A tyrosine on a strand, flanked by proline-bearing loops, marks this site on the PilZ domain-containing protein from Phenylobacterium.

Target sequence: MGYEPPIGQERRAQPRQRTLLRGRICYGPRHVISIDCGIRNLSDQGAQVKIPAGQPLPSVFTLLHVVAGLAFDAHLSWRKADLIGVQFEGQHNLKTEISDDLAPLRAIWMALASS

Starting minibinder, 79 residues: HLRRRTAEERRDFRFFKRVLRRNLPFDYADELSDRELAEIFLIAARWLRRNGLRSPSEFRRAGDERGYARALQQFFLEN

Here is the predicted structure of the unmutated complex.
Amino acid sequence: MGYEPPIGQERRAQPRQRTLLRGRICYGPRHVISIDCGIRNLSDQGAQVKIPAGQPLPSVFTLLHVVAGLAFDAHLSWRKADLIGVQFEGQHNLKTEISDDLAPLRAIWMALASS
Amino acid sequence: HLRRRTAEERRDFRFFKRVLRRNLPFDYADELSDRELAEIFLIAARWLRRNGLRSPSEFRRAGDERGYARALQQFFLEN
Repeated sequence: MGYEPPIGQERRAQPRQRTLLRGRICYGPRHVISIDCGIRNLSDQGAQVKIPAGQPLPSVFTLLHVVAGLAFDAHLSWRKADLIGVQFEGQHNLKTEISDDLAPLRAIWMALASS
Repeated sequence: HLRRRTAEERRDFRFFKRVLRRNLPFDYADELSDRELAEIFLIAARWLRRNGLRSPSEFRRAGDERGYARALQQFFLEN
């Protein structure tokens, strides 16, 4: 018997406390524009992200998971007020990957992680 | 290339930095060196010209921080 209420539906009970993972949205050359955000419903494929209502965003950007040190290549999927849905097209582990292309993003992450 | 900046360019660059800090989400701009910010300034200035928008000098002389910020926001959203 394979039917059970999807675990995803039960996941909502834990996020009802509005605990958000600390995130950062980065875009523009050298990630010059960055915005504090909250991450919830994080999976391998995407997330929901809380940002200030009306904050302009490009269709693609970097989403930084501060605690995990992960940088997601994110595509904006939908937006409703202060909440957006994003889909991931890739990720980088800033704790282990050493690349000149990642240096500006790692600098942002290190500053955030130390605060 | 033989001159880093004229006096006008230095004034335009200072205005650019002020506009970023006062009008855009630029919380980690202090992580960028002036050299890095100058590169972004020059790329943005060329983008403004290509798109028929006011130059950095024109925005500065008009004192139009909000107009410059709107143009820069469009630049950052597209690039």

All structures and binding outcomes here were computed, and none was measured. Each variant made one change to the reference, meaning the best design up to that point, beginning with the starting minibinder.

## Leucine 77 to isoleucine

Changing leucine 77 to isoleucine, in the binder's fourth helix, made no appreciable predicted difference, and leucine stayed. Leucine lay against target Tyr27, Pro56, Leu57 and Pro58. Its isomer lost the tyrosine but kept the rest, suggesting that a similar aliphatic side chain could serve this nonpolar patch.

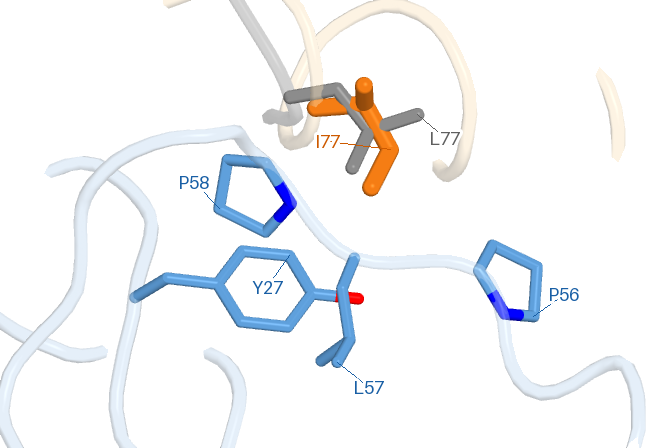
Leucine 77 to isoleucine beside target Tyr27, Pro56, Leu57 and Pro58, with the old side chain gray, the new one orange and target residues blue. Here and below, any dashes link polar atoms that lie close in one sampled model; the description keeps to bonds found in a majority of the models.

## Phenylalanine 75 to tyrosine

The modelled interface held steady when phenylalanine 75 became tyrosine in the same helix. Either ring rested on target Pro29, and the added hydroxyl found no partner. The reference was unchanged.

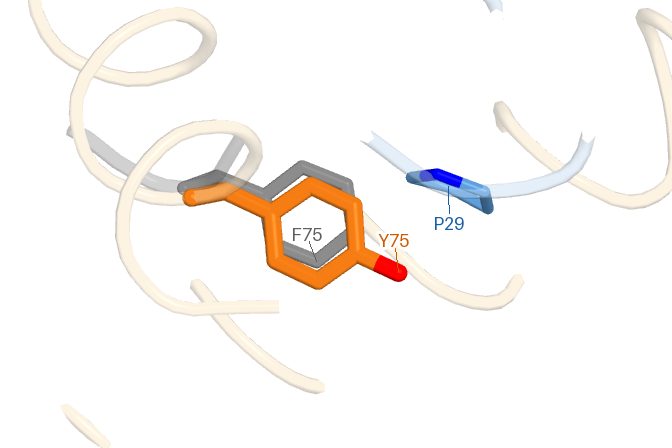
Phenylalanine 75 to tyrosine beside target Pro29.

## Phenylalanine 26 to isoleucine

In the binder loop preceding the second helix, phenylalanine 26 to isoleucine was predicted to be neutral and was not kept. Isoleucine preserved the contact with target Val32 and added Ile33, so an aromatic ring seemed unnecessary here.

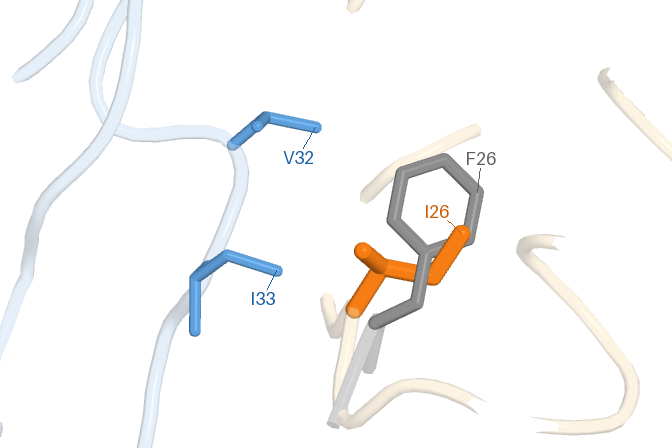
Phenylalanine 26 to isoleucine with target Val32 and Ile33.

## Phenylalanine 76 to valine

Changing phenylalanine 76 to valine, in the fourth helix, brought a large predicted loss. The ring had spanned target Tyr27, Pro29, Val32 and Ile33, whereas the valine variant could not be placed reliably on the target. Valine was probably too small to cover this hydrophobic surface, and phenylalanine stayed.

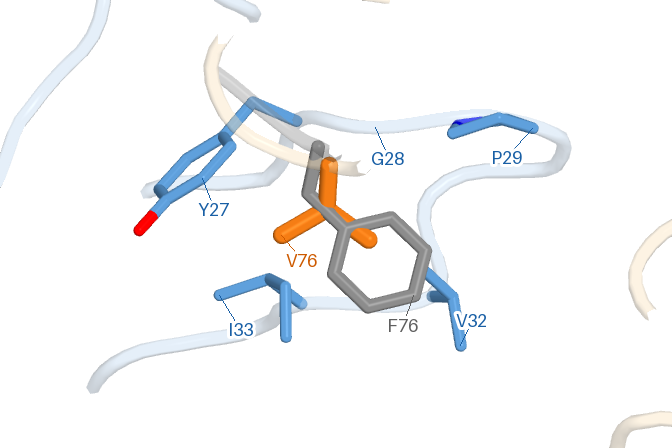
Phenylalanine 76 to valine among target Tyr27, Pro29, Val32 and Ile33.

## Tyrosine 28 to lysine

Tyrosine 28 to lysine, in the binder loop, was expected neither to help nor to hurt. Tyrosine had leaned on target Arg24, Ala111 and Leu112, while lysine found no lasting partner. That packing apparently contributed little in this design, which remained the reference.

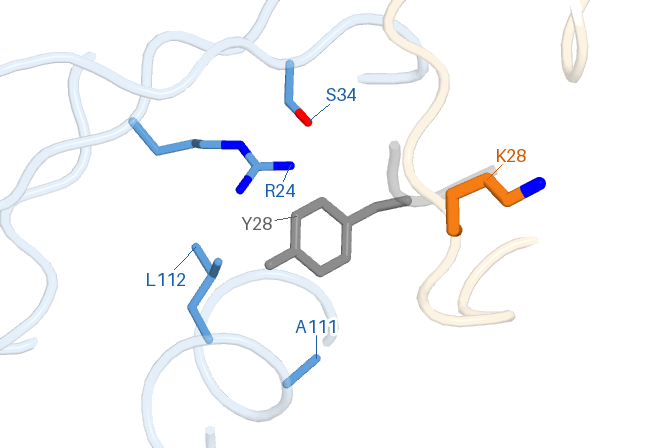
Tyrosine 28 to lysine near target Arg24, Ser34, Ala111 and Leu112.

## Aspartate 27 to alanine

The modelled interface improved with aspartate 27 to alanine, and this variant became the reference. A salt bridge from the binder loop to target Arg24 gave way to glancing contact with Val32 and Ile33, and binder Tyr28 lost target Leu112. These contacts alone did not explain the gain. The pose shifted, however, and a small, uncharged residue may have let the loop settle more comfortably against the target.

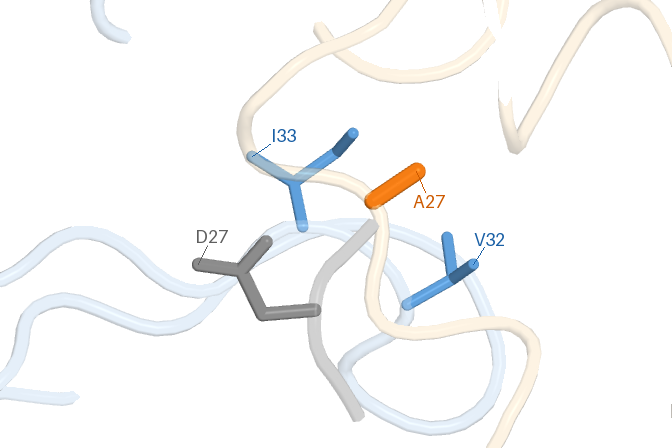
Aspartate 27 to alanine near target Val32 and Ile33, with the old binder superimposed on the new pose.

## Leucine 77 to arginine

Leucine 77 to arginine was expected to hurt badly and was set aside. Leucine had fitted against target Tyr27 and the stretch from Pro56 to Pro58, but with arginine no dependable binding arrangement emerged. Burying a long, charged side chain on that nonpolar patch was probably too costly.

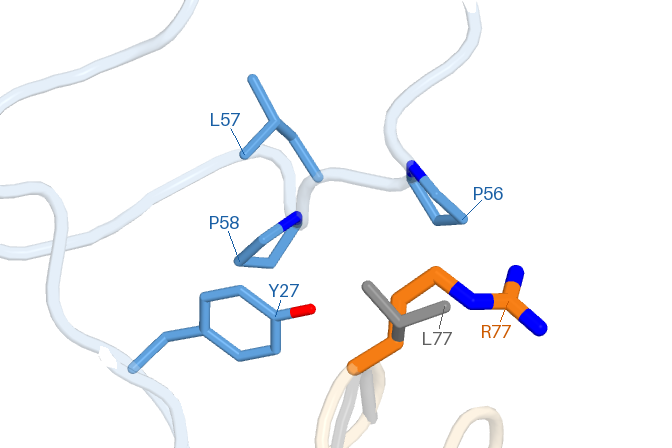
Leucine 77 to arginine, superimposed on the earlier pose, beside target Tyr27, Pro56, Leu57 and Pro58.

## Leucine 77 to glutamine

With leucine 77 changed to glutamine, the modelled interface deteriorated sharply. Glutamine still reached target Tyr27 and Pro58, but exchanged packing on Pro56 and Leu57 for a hydrogen bond to the Leu57 backbone. That bond apparently could not repay the loss of hydrophobic contact, and leucine remained.

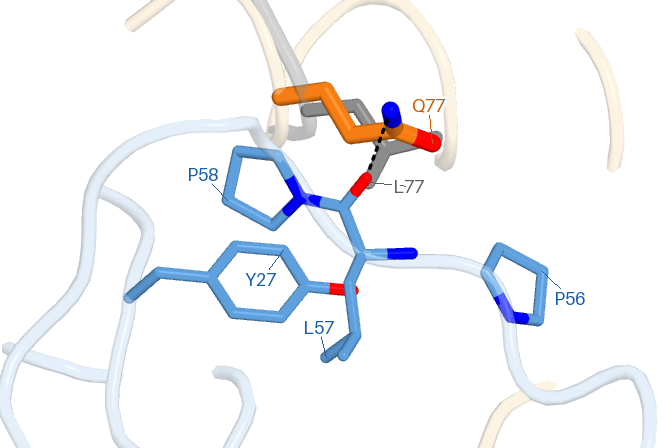
Leucine 77 to glutamine with target Tyr27, Pro56, Leu57 and Pro58.

## Alanine 27 to tyrosine

Changing the binder's alanine 27 to tyrosine gave a predicted loss, so alanine was retained. Where alanine had grazed target Val32 and Ile33, the new residue formed a backbone hydrogen bond with Val32 and lay against Ile108 and Ala111. The added contacts did not account for the result, though the bulky ring may have forced a less favorable pose.

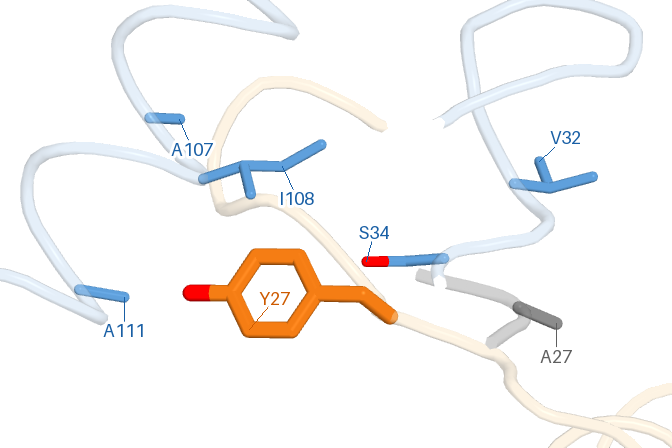
Alanine 27 to tyrosine near target Val32, Ile108 and Ala111, with the old binder superimposed on the new pose.

## Leucine 24 to phenylalanine

Leucine 24 to phenylalanine left predicted binding about level. In the current reference this loop leucine had no consistent contact with the target. The ring reached target Ile33 without evident benefit and was not carried forward.

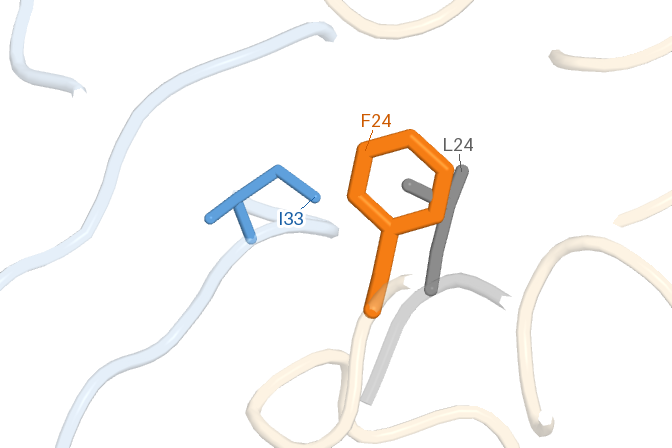
Leucine 24 to phenylalanine beside target Ile33.

## Phenylalanine 26 to asparagine

Phenylalanine 26 to asparagine produced a predicted gain and joined Ala27 in the reference. Both old and new residues made a backbone hydrogen bond with target Ser34 and touched Ile35, but asparagine hydrogen-bonded to Gln55 where the ring had only rested against it. A compact polar side chain plausibly suited this partly polar spot better.

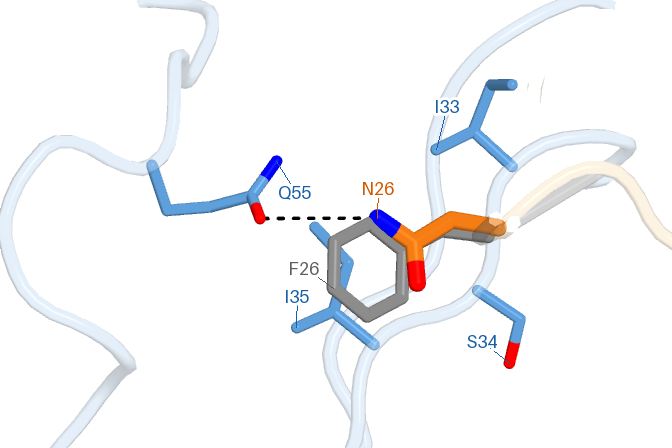
Phenylalanine 26 to asparagine with target Ser34, Ile35 and Gln55.

## Asparagine 26 to glycine

Changing asparagine 26 to glycine was expected to hurt, and asparagine stayed. The backbone bond to target Ser34 survived, but the Ile35 and Gln55 contacts disappeared. Binder Tyr28 also lost its hold on target Arg24 and Ser34, while binder Glu31 gained a salt bridge to Arg24 and binder Gln73 met target Pro56. Glycine's flexibility may have unsettled the loop beyond the changed position.

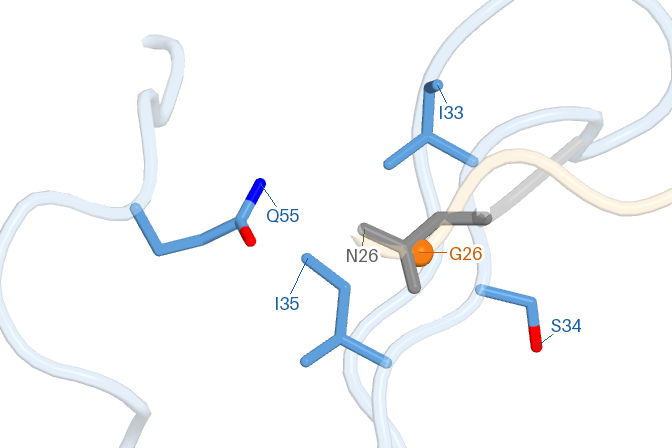
Asparagine 26 to glycine with target Ser34, Ile35 and Gln55.

## Phenylalanine 76 to isoleucine

Phenylalanine 76 to isoleucine caused a steep predicted loss and was dropped. Isoleucine touched the same target residues, Tyr27, Pro29, Val32 and Ile33, although binder Glu36 lost its packing and salt bridge with target Arg30. A branched side chain could apparently reach the same neighbors without reproducing the fit of a broad, flat ring.

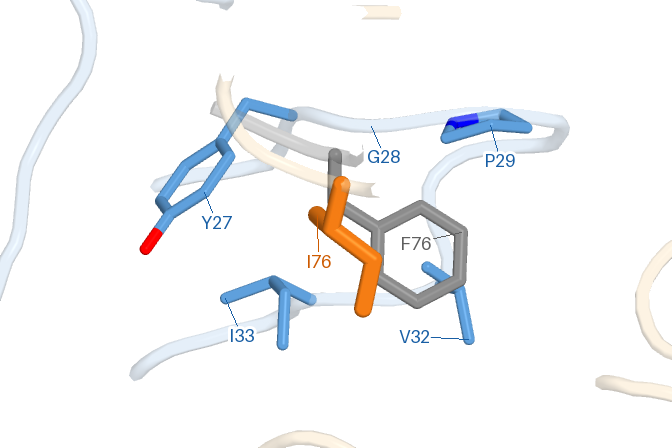
Phenylalanine 76 to isoleucine among target Tyr27, Pro29, Val32 and Ile33.

## Isoleucine 40 to valine

When isoleucine 40 became valine in the binder's second helix, the modelled interface deteriorated. Contact moved from target Val32 to Pro29 and Arg30, and binder Tyr28 lost its hydrogen bond and packing with target Arg24. Isoleucine, whose extra carbon may have helped seat the helix over Val32, was kept.

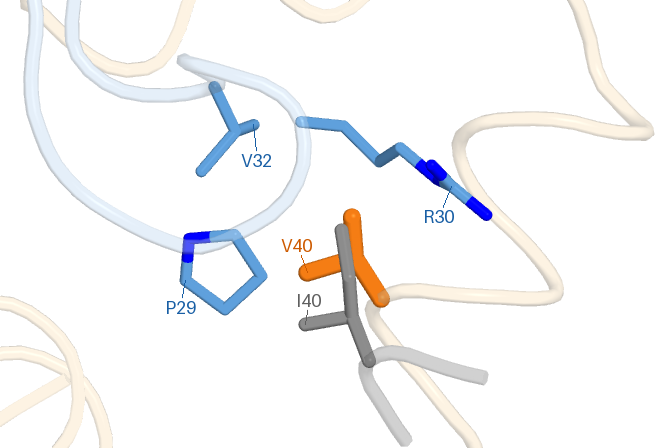
Isoleucine 40 to valine near target Pro29, Arg30 and Val32.

## Leucine 77 to tryptophan

Leucine 77 to tryptophan was expected to hurt severely, leaving the reference as it was. The indole kept target Pro56, Leu57 and Pro58 but lost Tyr27, while binder Tyr28 lost its hydrogen bond to target Arg24 and gained packing on Val32. Since isoleucine had given up the same tyrosine contact without penalty, excess bulk was the likelier cause.

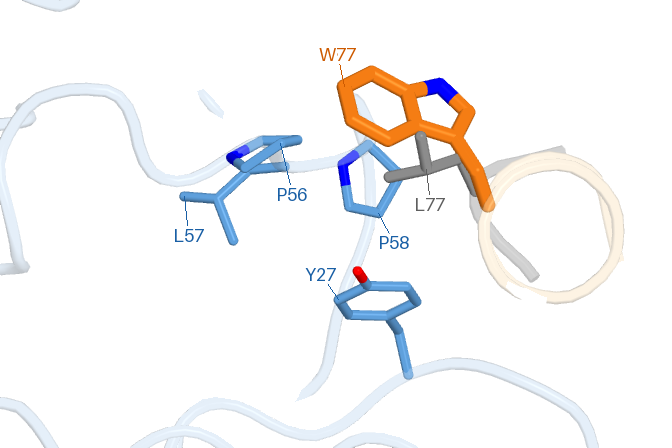
Leucine 77 to tryptophan beside target Tyr27, Pro56, Leu57 and Pro58.

## Phenylalanine 76 to valine, revisited

Phenylalanine 76 to valine, now in a binder carrying Asn26 and Ala27, gave a predicted loss and was not adopted. Valine reached target Val32 and Ile33 but no longer Tyr27 or Pro29. Binder Glu36 parted from target Arg30, and a new contact between binder Asn79 and target Pro29 evidently did not make up for the missing ring.

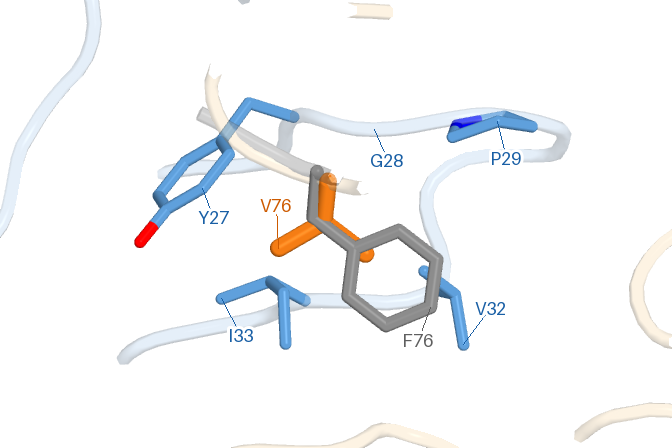
Phenylalanine 76 to valine with target Tyr27, Pro29, Val32 and Ile33.

## Tyrosine 28 to arginine

With tyrosine 28 changed to arginine, the modelled interface improved greatly, making this variant the reference. Arginine preserved the backbone hydrogen bond with target Val32 and the packing on Ser34 and Ile108. It gave up target Arg24, but lay against Val32 and hydrogen-bonded to the backbone of Arg30 and His31.

The guanidinium group, a good donor to backbone carbonyls, probably fastened the binder loop to this target loop. Lysine's neutral result hinted that charge alone was insufficient, although it had been tried before the pose shifted.

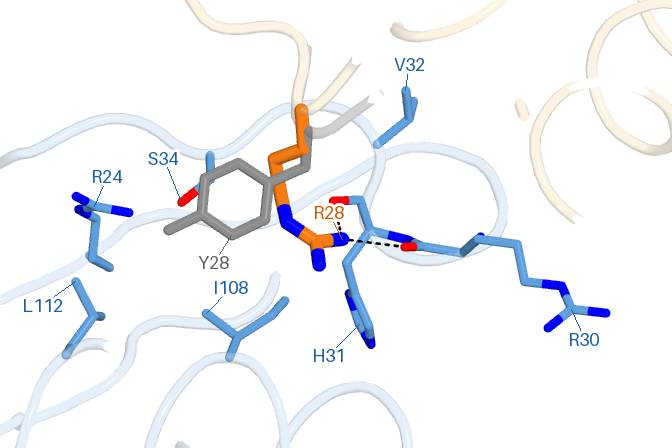
Tyrosine 28 to arginine among target Arg24, Arg30, His31, Val32, Ser34 and Ile108.

## Asparagine 26 to serine

Asparagine 26 to serine had little predicted effect, and asparagine remained. Like glycine, serine kept the backbone bond to target Ser34 and lost Ile35 and Gln55. Those side-chain contacts therefore seemed dispensable, at least with binder Arg28 present, and being small and polar without glycine's flexibility may have mattered more.

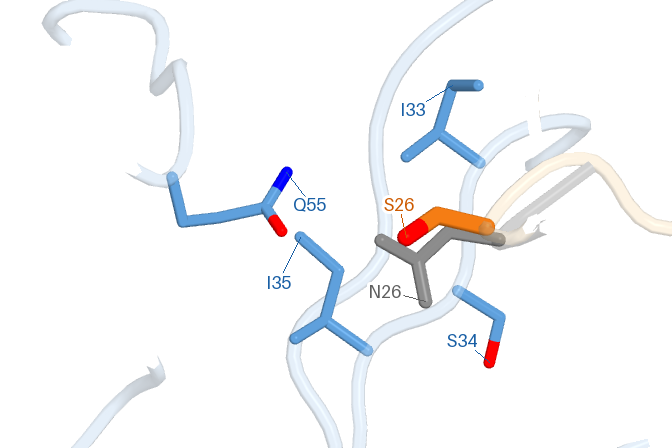
Asparagine 26 to serine with target Ser34, Ile35 and Gln55.

## Arginine 35 to tryptophan

Changing arginine 35 to tryptophan, in the second helix, brought neither a predicted gain nor a loss and was not kept. Arginine had no persistent target partner, while tryptophan rested on target Arg30, a contact that apparently added little.

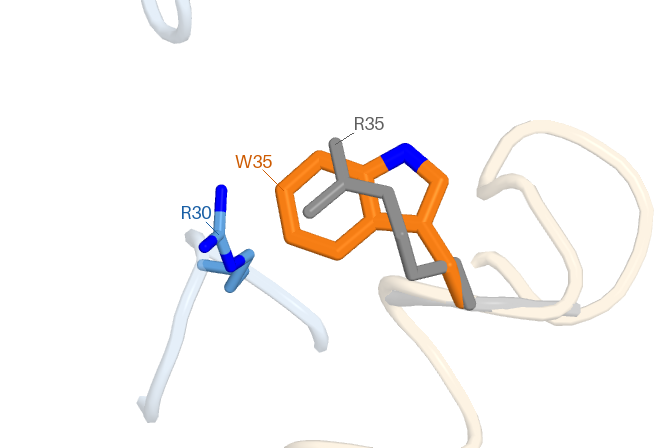
Arginine 35 to tryptophan beside target Arg30.

## The resulting design and the target's preferences

The best design combined aspartate 27 to alanine, phenylalanine 26 to asparagine and tyrosine 28 to arginine. Its interface was modelled with confidence, and it was predicted to bind far better than the start.

Final sequence: HLRRRTAEERRDFRFFKRVLRRNLPNARADELSDRELAEIFLIAARWLRRNGLRSPSEFRRAGDERGYARALQQFFLEN

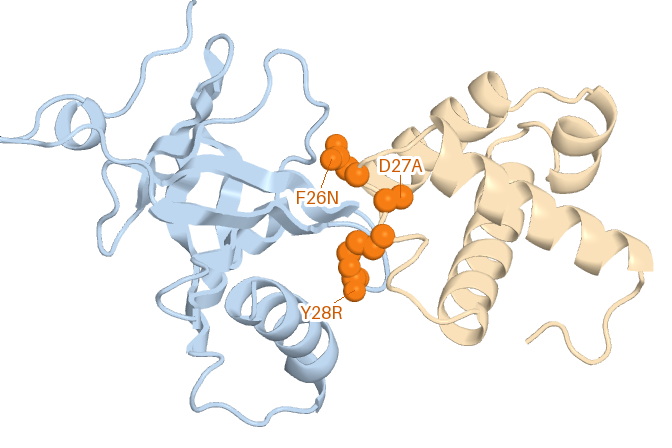
The whole final complex, with the target pale blue, the binder pale orange and side chains that differ from the start as orange spheres.

The predictions favored a hydrophobic anchor on the binder's fourth helix, with the Phe76 ring across target Tyr27, Pro29, Val32 and Ile33, and leucine or isoleucine at position 77 against target Pro56 to Pro58. In the second helix, Ile40 was preferred to valine. Binder Glu36 and Glu39 formed salt bridges with target Arg30, though neither was varied.

In the binder loop, the predictions favored asparagine or serine at 26, alanine at 27 and arginine at 28, with the backbone bonded to target Ser34 and Val32 and the arginine reaching the backbone of target Arg30 and His31. Larger aromatic residues at binder positions 24 and 35 offered no expected benefit. The choices predicted to hurt were glycine at 26, aspartate or tyrosine at 27, smaller branched residues at 76, and charged, polar or oversized side chains at 77.